# Mutating a nanobody against bacterial thioredoxin

The nanobody covers a surface of bacterial thioredoxin made up of the end of a helix, the loop that follows it, and a neighbouring patch of aromatic and other nonpolar side chains. All structures and binding effects described here are computed, so experiments could tell a different story.

Target sequence: MTQQLTKEEFLEKVFNFEEKKDWEYQGDKPALIDFYADWCGPCKMVAPVLEEISEEYGDKMHVYKVNTDEQQELSMAFGIQSIPSLLFIPMGEKPQMAQGALPKETLLQAMKEVLKVE

Starting nanobody: AVQLQASGGGFVQPGGSLRLSCAASGFTSGLGIIGWFRQAPGKEREFVSAINVILGTTYYADSVKGRFTISRDNSKNTVYLQMNSLRAEDTATYYCARLKYSIGANRYDPSGYDVWGQGTQVTVSS

The predicted pose of the binder on its target:
């Protein structure tokens, strides 16, 4: 199951951008974060794919989602300009952002290449 | 509220270099994207460069690619624009700004930005 994050949960589980100057991922597994809004058609298209990935790969990675209407400060901090935006968070390396509702095959390839999850 | 202050402008010969600074103060967590724009007299502000301050992603206008480098010093809440190989057409007032919090904000257009610093003058002349 994908987990919805508030700003406070993001600060605790992912990265405390209020206390840290540089990126420092706090999680124990790689992560994928879906920045979305309820009014966004393409977001609704990618959501079920991410649920499938969460169920299939949940022991190897975290799958989170952030409602940009509800979490405006968090969304602004990450410079979200379009939705969906997918943040790929590897262990020990800098995160990468992808724009748009990607097909499952493309998501799986990015998970393999960026997160080292397959 | 966040406040931005651009500085580091000056007079330089063609081919020279200059580094501009954009210092942020006030509420500085969650700055998002900071951009540089420039405006010559009688012209509209035009996009120069931008950086996502957390992710480090950089963006450049075609006219400055390879000559300008944008960066950030997180410890100082400051974004820098290193300008090399300066040309007469780079002469302008340079402004830094924060991308407004809004889905659909255009990073390449001044209307996408909601907080603007005062400008700093760059003059490239022999």
């Amino acid at each position: 199951m994908t987990q919805q994050l508030t700003k406070e949960e993001f600060l605790e589980k992912v990265f405390n951008f209020e206390e840290k100057k540089d990126w420092e991922y706090q999680g124990d597994k790689p992560a994928l974060i879906d920045f979305y809004a309820d009014w966004c058609g393409p977001c609704k298209m990618v959501a079920p794919v991410l649920e499938e990935i969460s169920e299939e790969y949940g022991d190897k990675m975290h799958v989170y989602k952030v409602n940009t209407d509800e979490q405006q400060e968090l969304s602004m901090a990450f410079g979200i300009q379009s939705i969906p935006s997918l943040l790929f968070i590897p262990m020990g390396e800098k995160p990468q952002m992808a724009q748009g509702a990607l097909p499952k095959e493309t998501l799986l390839q990015a998970m393999k290449e960026v997160l080292k999850v397959e | 509220a966040v406040q931005l202050q651009a500085s580091g402008g000056g007079f330089v010969q063609p081919g020279g270099s200059l580094r501009l600074s954009c210092a942020a103060s006030g509420f500085t967590s969650g700055l998002g994207i900071i951009g540089w724009f420039r405006q010559a007299p009688g012209k509209e502000r035009e996009f120069v460069s931008a950086i996502n301050v957390i992710l480090g992603t950089t963006y450049y206008a075609d006219s400055v690619k390879g000559r300008f480098t944008i960066s950030r010093d997180n410890s100082k809440n400051t974004v820098y624009l290193q300008m090399n190989s300066l040309r007469a057409e780079d002469t302008a007032t340079y402004y830094c700004a924060r991308l407004k919090y809004s889905i659909g904000a255009n990073r390449y257009d001044p209307s996408g930005y909601d907080v603007w610093g005062q400008g700093t003058q760059v003059t490239v002349s022999s």

Numbering runs sequentially along each chain, without an antibody scheme. The binder's CDR2 lies against target Phe15, Phe17 and Phe78, while CDR3 follows the loop around target Gln81. Each mutant is built on and compared with the reference, the best design so far, which is initially the starting nanobody. Mutated positions always belong to the binder.

1. G30S+Y101G+G104S. Gly30 grazes target Met76 and Ala77. Tyr101 hydrogen-bonds to the backbone of target Thr68 and rests on Gln72, Ser75 and Met76, while Gly104 shares a backbone hydrogen bond with Gln81. The mutant underperforms badly in silico and cannot be placed reliably. Serine may crowd a close approach at 30 or 104, but the three effects cannot be separated.

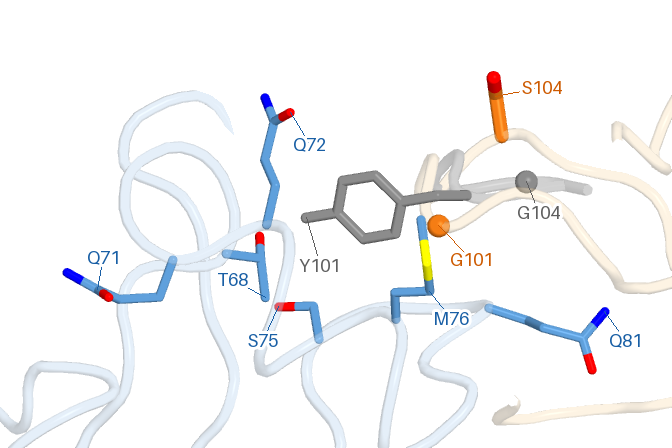
Y101G and G104S near target Thr68, Met76 and Gln81, with old side chains in gray, new ones in orange and target residues in blue. Only one of the repeated predictions is pictured each time, with dashes for its possible hydrogen bonds; the text counts only contacts that most of the models share.

2. S29W+I54W. Ser29 touches target Glu18, and Ile54 nestles among target Phe15, Phe17, Ala77 and Phe78. The pair is predicted to be strongly deleterious. No dependable binding mode emerges; an indole may be too large for the space that isoleucine fills.

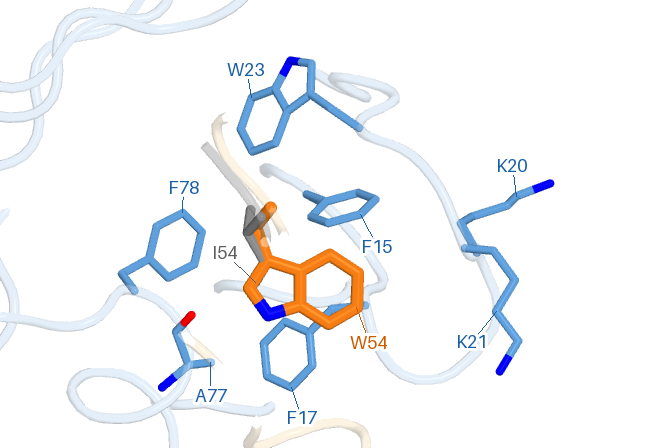
I54W among target Phe15, Phe17, Ala77 and Phe78.

3. I103W+G104Q. Ile103 contacts target Trp39, Gln81 and Ile83, next to the backbone bond from Gly104 to target Gln81. In silico this mutant falls far below the reference, with its position unresolved. Added bulk at either site could keep the two backbones apart.

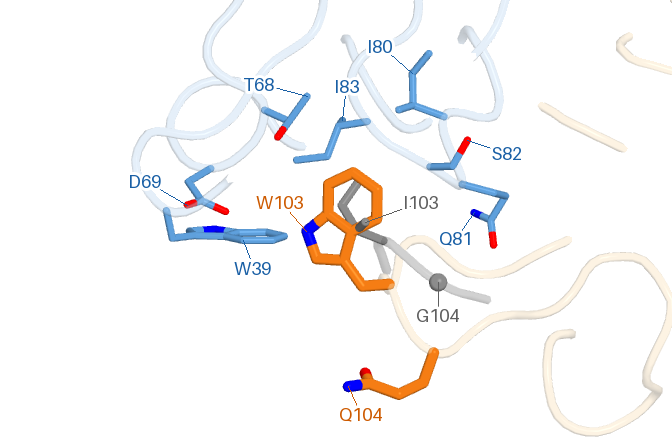
I103W and G104Q beside target Trp39, Gln81 and Ile83.

4. N52Y+S102N+R107F. Asn52 hydrogen-bonds to the backbone of target Phe78. Ser102 brushes target Gln81, which Arg107 both leans on and hydrogen-bonds to. The combination is predicted to be deleterious. Its geometry is uncertain, so a poor fit of the rigid rings at 52 or 107 is only a guess.

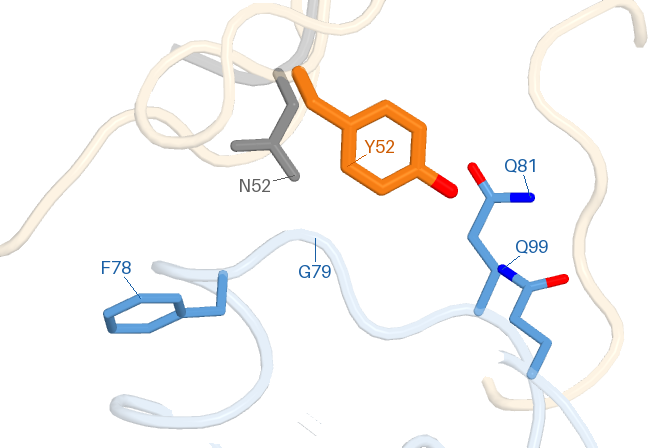
N52Y near target Phe78, Gly79 and Gln81.

5. Y101A+R107L. These replace the tyrosine that spans target Thr68, Gln72, Ser75 and Met76, and the arginine bonded to target Gln81. The mutant outperforms the starting design in silico and becomes the reference. Ala101 keeps only the Met76 contact, Leu107 rests against Gln81, and binder Ala105 loses its backbone hydrogen bond to Gln81. The contacts alone do not explain the gain, though smaller side chains might let CDR3 settle more easily.

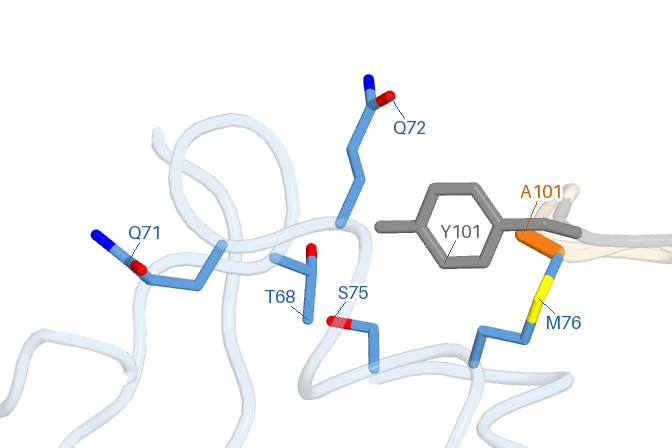
Y101A facing target Thr68, Gln72, Ser75 and Met76.

6. R98T+L99K+I103R. In the new reference, Arg98 lies against target Met76, Leu99 against Gln81, and Ile103 against Trp39, Gln81 and Ile83. The predicted effect is severely deleterious, and no convincing complex forms. Partly burying positive charges where aliphatic side chains sit probably carries a desolvation cost.

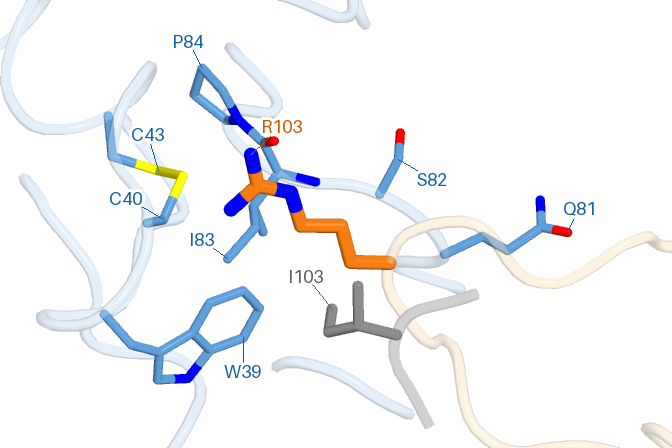
I103R, laid onto the earlier design's pose, near target Trp39, Gln81 and Ile83.

7. G30I+R98V. Gly30 makes glancing contact with target Phe17, Met76 and Ala77, and Arg98 touches Met76. This mutant underperforms in silico. Val98 still reaches Met76, but Ile30 finds no stable partner. Binder Leu31 now meets target Phe17 and Ala77, and binder Gly32 gains a backbone hydrogen bond with Ala77, while Ile54 loses target Phe15 and Ile103 loses target Gln81. CDR1 seems to gain its contacts at the expense of the other two loops.

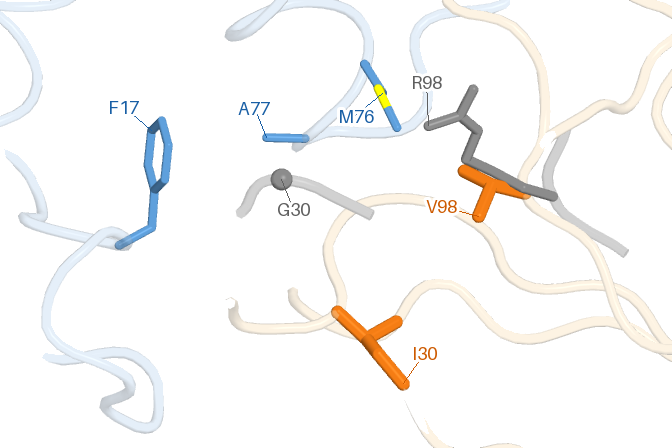
G30I and R98V with target Phe17, Met76 and Ala77.

8. I33L+L99H. Ile33 covers target Gly79, and Leu99 adjoins target Gln81. Together the mutations are predicted to be highly deleterious, leaving no trustworthy structure. The fit against this loop may depend on exact aliphatic shape, which either altered branching or a polar ring could upset.

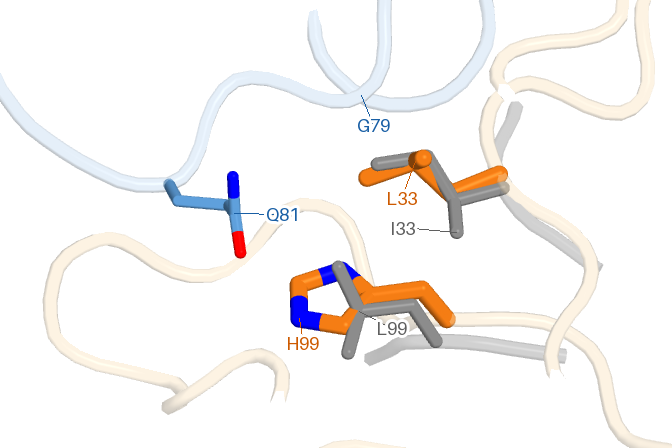
I33L and L99H beside target Gly79 and Gln81.

9. L55D+L99V. Leu55 sits among target Phe78, Pro95 and Met97, and Leu99 touches Gln81. The mutant underperforms by a wide margin in silico and has no well-defined orientation. A carboxylate in that nonpolar patch is a likely liability, although shortening residue 99 may contribute.

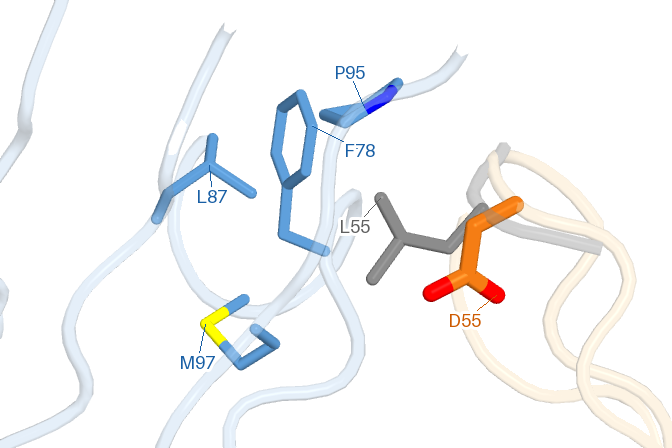
L55D among target Phe78, Leu87, Pro95 and Met97.

10. G32M+L55V. Gly32 skims target Met76, Ala77 and Gly79, while Leu55 contacts Phe78, Pro95 and Met97. The prediction is strongly deleterious, with the binder's placement in doubt. Valine may be too short for the patch, or methionine may lack room at the end of the target helix.

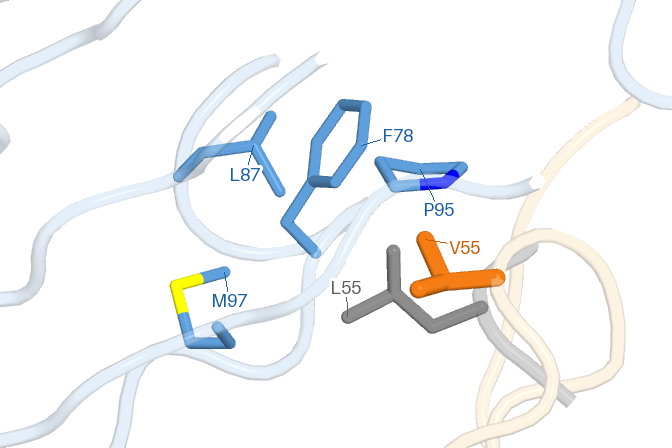
L55V facing target Phe78, Leu87, Pro95 and Met97.

11. G30D+I103V. Gly30 lies just within reach of target Phe17, Met76 and Ala77, and Ile103 meets Trp39, Gln81 and Ile83. In silico the pair greatly underperforms the reference. Without a reliable complex, a charge beside nonpolar residues and the loss of a methyl group at 103 are both plausible causes.

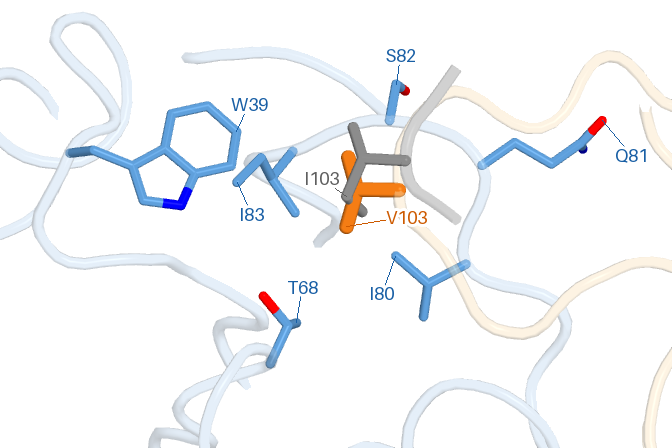
I103V near target Trp39, Gln81 and Ile83.

12. N52L+T57I+A101G. Asn52 bonds to the backbone of target Phe78, Thr57 has no persistent partner, and Ala101 touches target Met76. The set is predicted to be beneficial, and all three mutations enter the reference. Leu52 trades the hydrogen bond for nonpolar contact with Phe78, Ile57 remains unengaged, and Gly101 only brushes target Met76 and Ile80. Binder Leu55 exchanges target Met97 for Trp23. Better hydrophobic cover around Phe78 is a reasonable explanation, but no single mutation can take the credit.

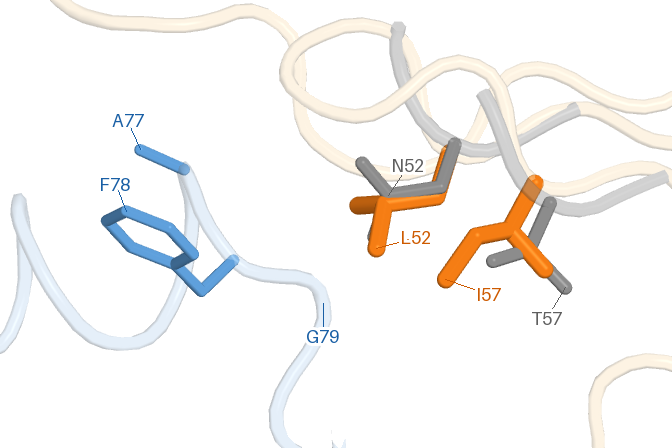
N52L and T57I with target Ala77, Phe78 and Gly79.

13. L55F+L107Y. Leu55 now contacts target Trp23, Phe78 and Pro95, and the backbone of Leu107 hydrogen-bonds to target Gln81. This mutant underperforms heavily in silico. Yet Phe55 keeps those partners and adds target Leu87, Tyr107 retains the bond while lying against Gln81, and binder Ile103 picks up target Ser82. These contacts do not account for the loss; the rings might fit only with strain.

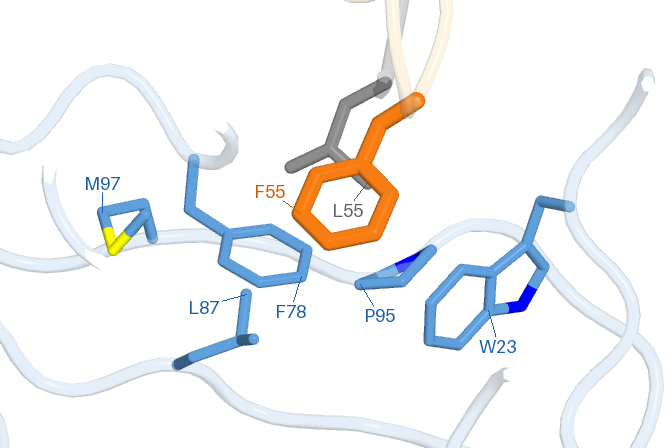
L55F among target Trp23, Phe78, Leu87 and Pro95.

14. L55E+I103V. Leu55 rests on target Trp23, Phe78 and Pro95, and Ile103 in this reference meets Trp39, Ile80 and Gln81. A large deleterious effect is predicted, and the binding mode is unresolved. Glutamate probably suits the nonpolar patch as poorly as aspartate. I103V is also suspect again, though it has not appeared alone.

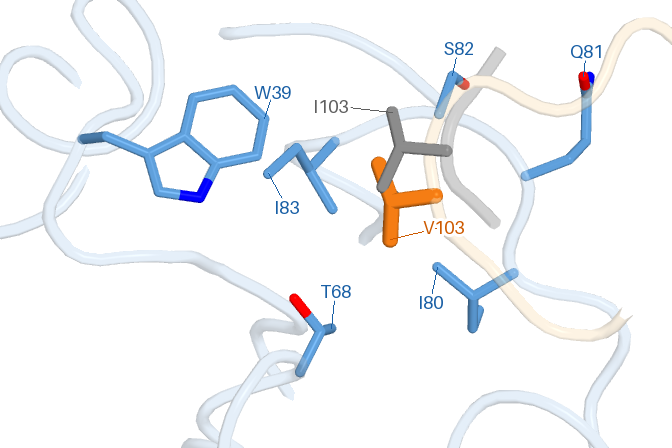
I103V beside target Trp39, Ile80 and Gln81.

15. I54Y+G101W+I103Q. Ile54 touches target Phe15, Phe17 and Phe78, Gly101 grazes Met76 and Ile80, and Ile103 contacts Trp39, Ile80 and Gln81. The mutant sharply underperforms in silico, with no credible placement. Large rings at 54 and 101 may crowd the interface, while glutamine brings a polar amide to a largely nonpolar site.

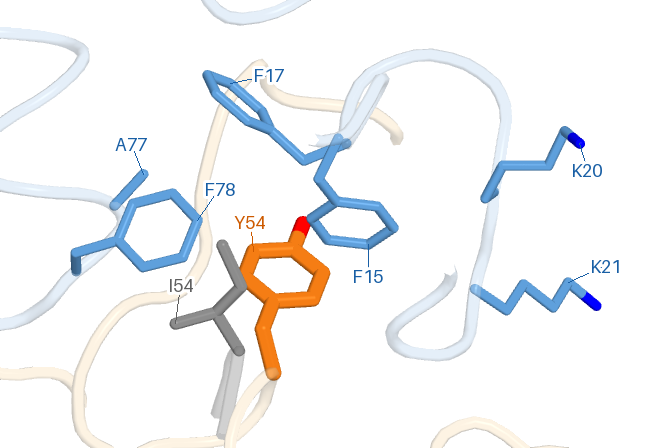
I54Y near target Phe15, Phe17 and Phe78.

The best design is mutant 12, which carries N52L+T57I+Y101G+R107L relative to the start. It far outperforms the starting nanobody in silico, although confidence in its modelled interface is only moderate.

Final nanobody: AVQLQASGGGFVQPGGSLRLSCAASGFTSGLGIIGWFRQAPGKEREFVSAILVILGITYYADSVKGRFTISRDNSKNTVYLQMNSLRAEDTATYYCARLKGSIGANLYDPSGYDVWGQGTQVTVSS

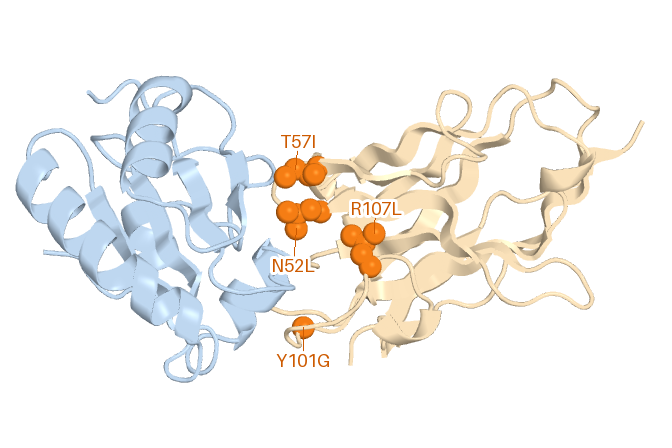
The whole final complex, with the target in pale blue, the binder in pale orange and the side chains that differ from the start as orange spheres.

The predictions favor a binder that holds two parts of this target with medium-sized aliphatic side chains. In CDR2, Leu52, Ile54 and Leu55 surround target Phe78 and reach Phe15, Phe17, Trp23 and Pro95. Along the target loop, binder Ile33 covers Gly79, Leu99 meets Gln81, and Ile103 spans Trp39, Ile80 and Gln81, while the backbones of binder Gly104 and Leu107 hydrogen-bond to Gln81. Binder Ser29, Asn74 and Arg98 add contacts with target Glu73, Lys21 and Met76, respectively.

The favored designs also have a small residue at binder position 101 and keep glycine at 30, 32 and 104. The predictions argue against charge at 55, 99 or 103, aromatic rings at 52, 54, 55, 103 or 107, and shortening 55, 99 or 103 to valine. Because every mutant combines several mutations, each of these preferences is an inference, and additional contacts alone do not ensure better predicted binding.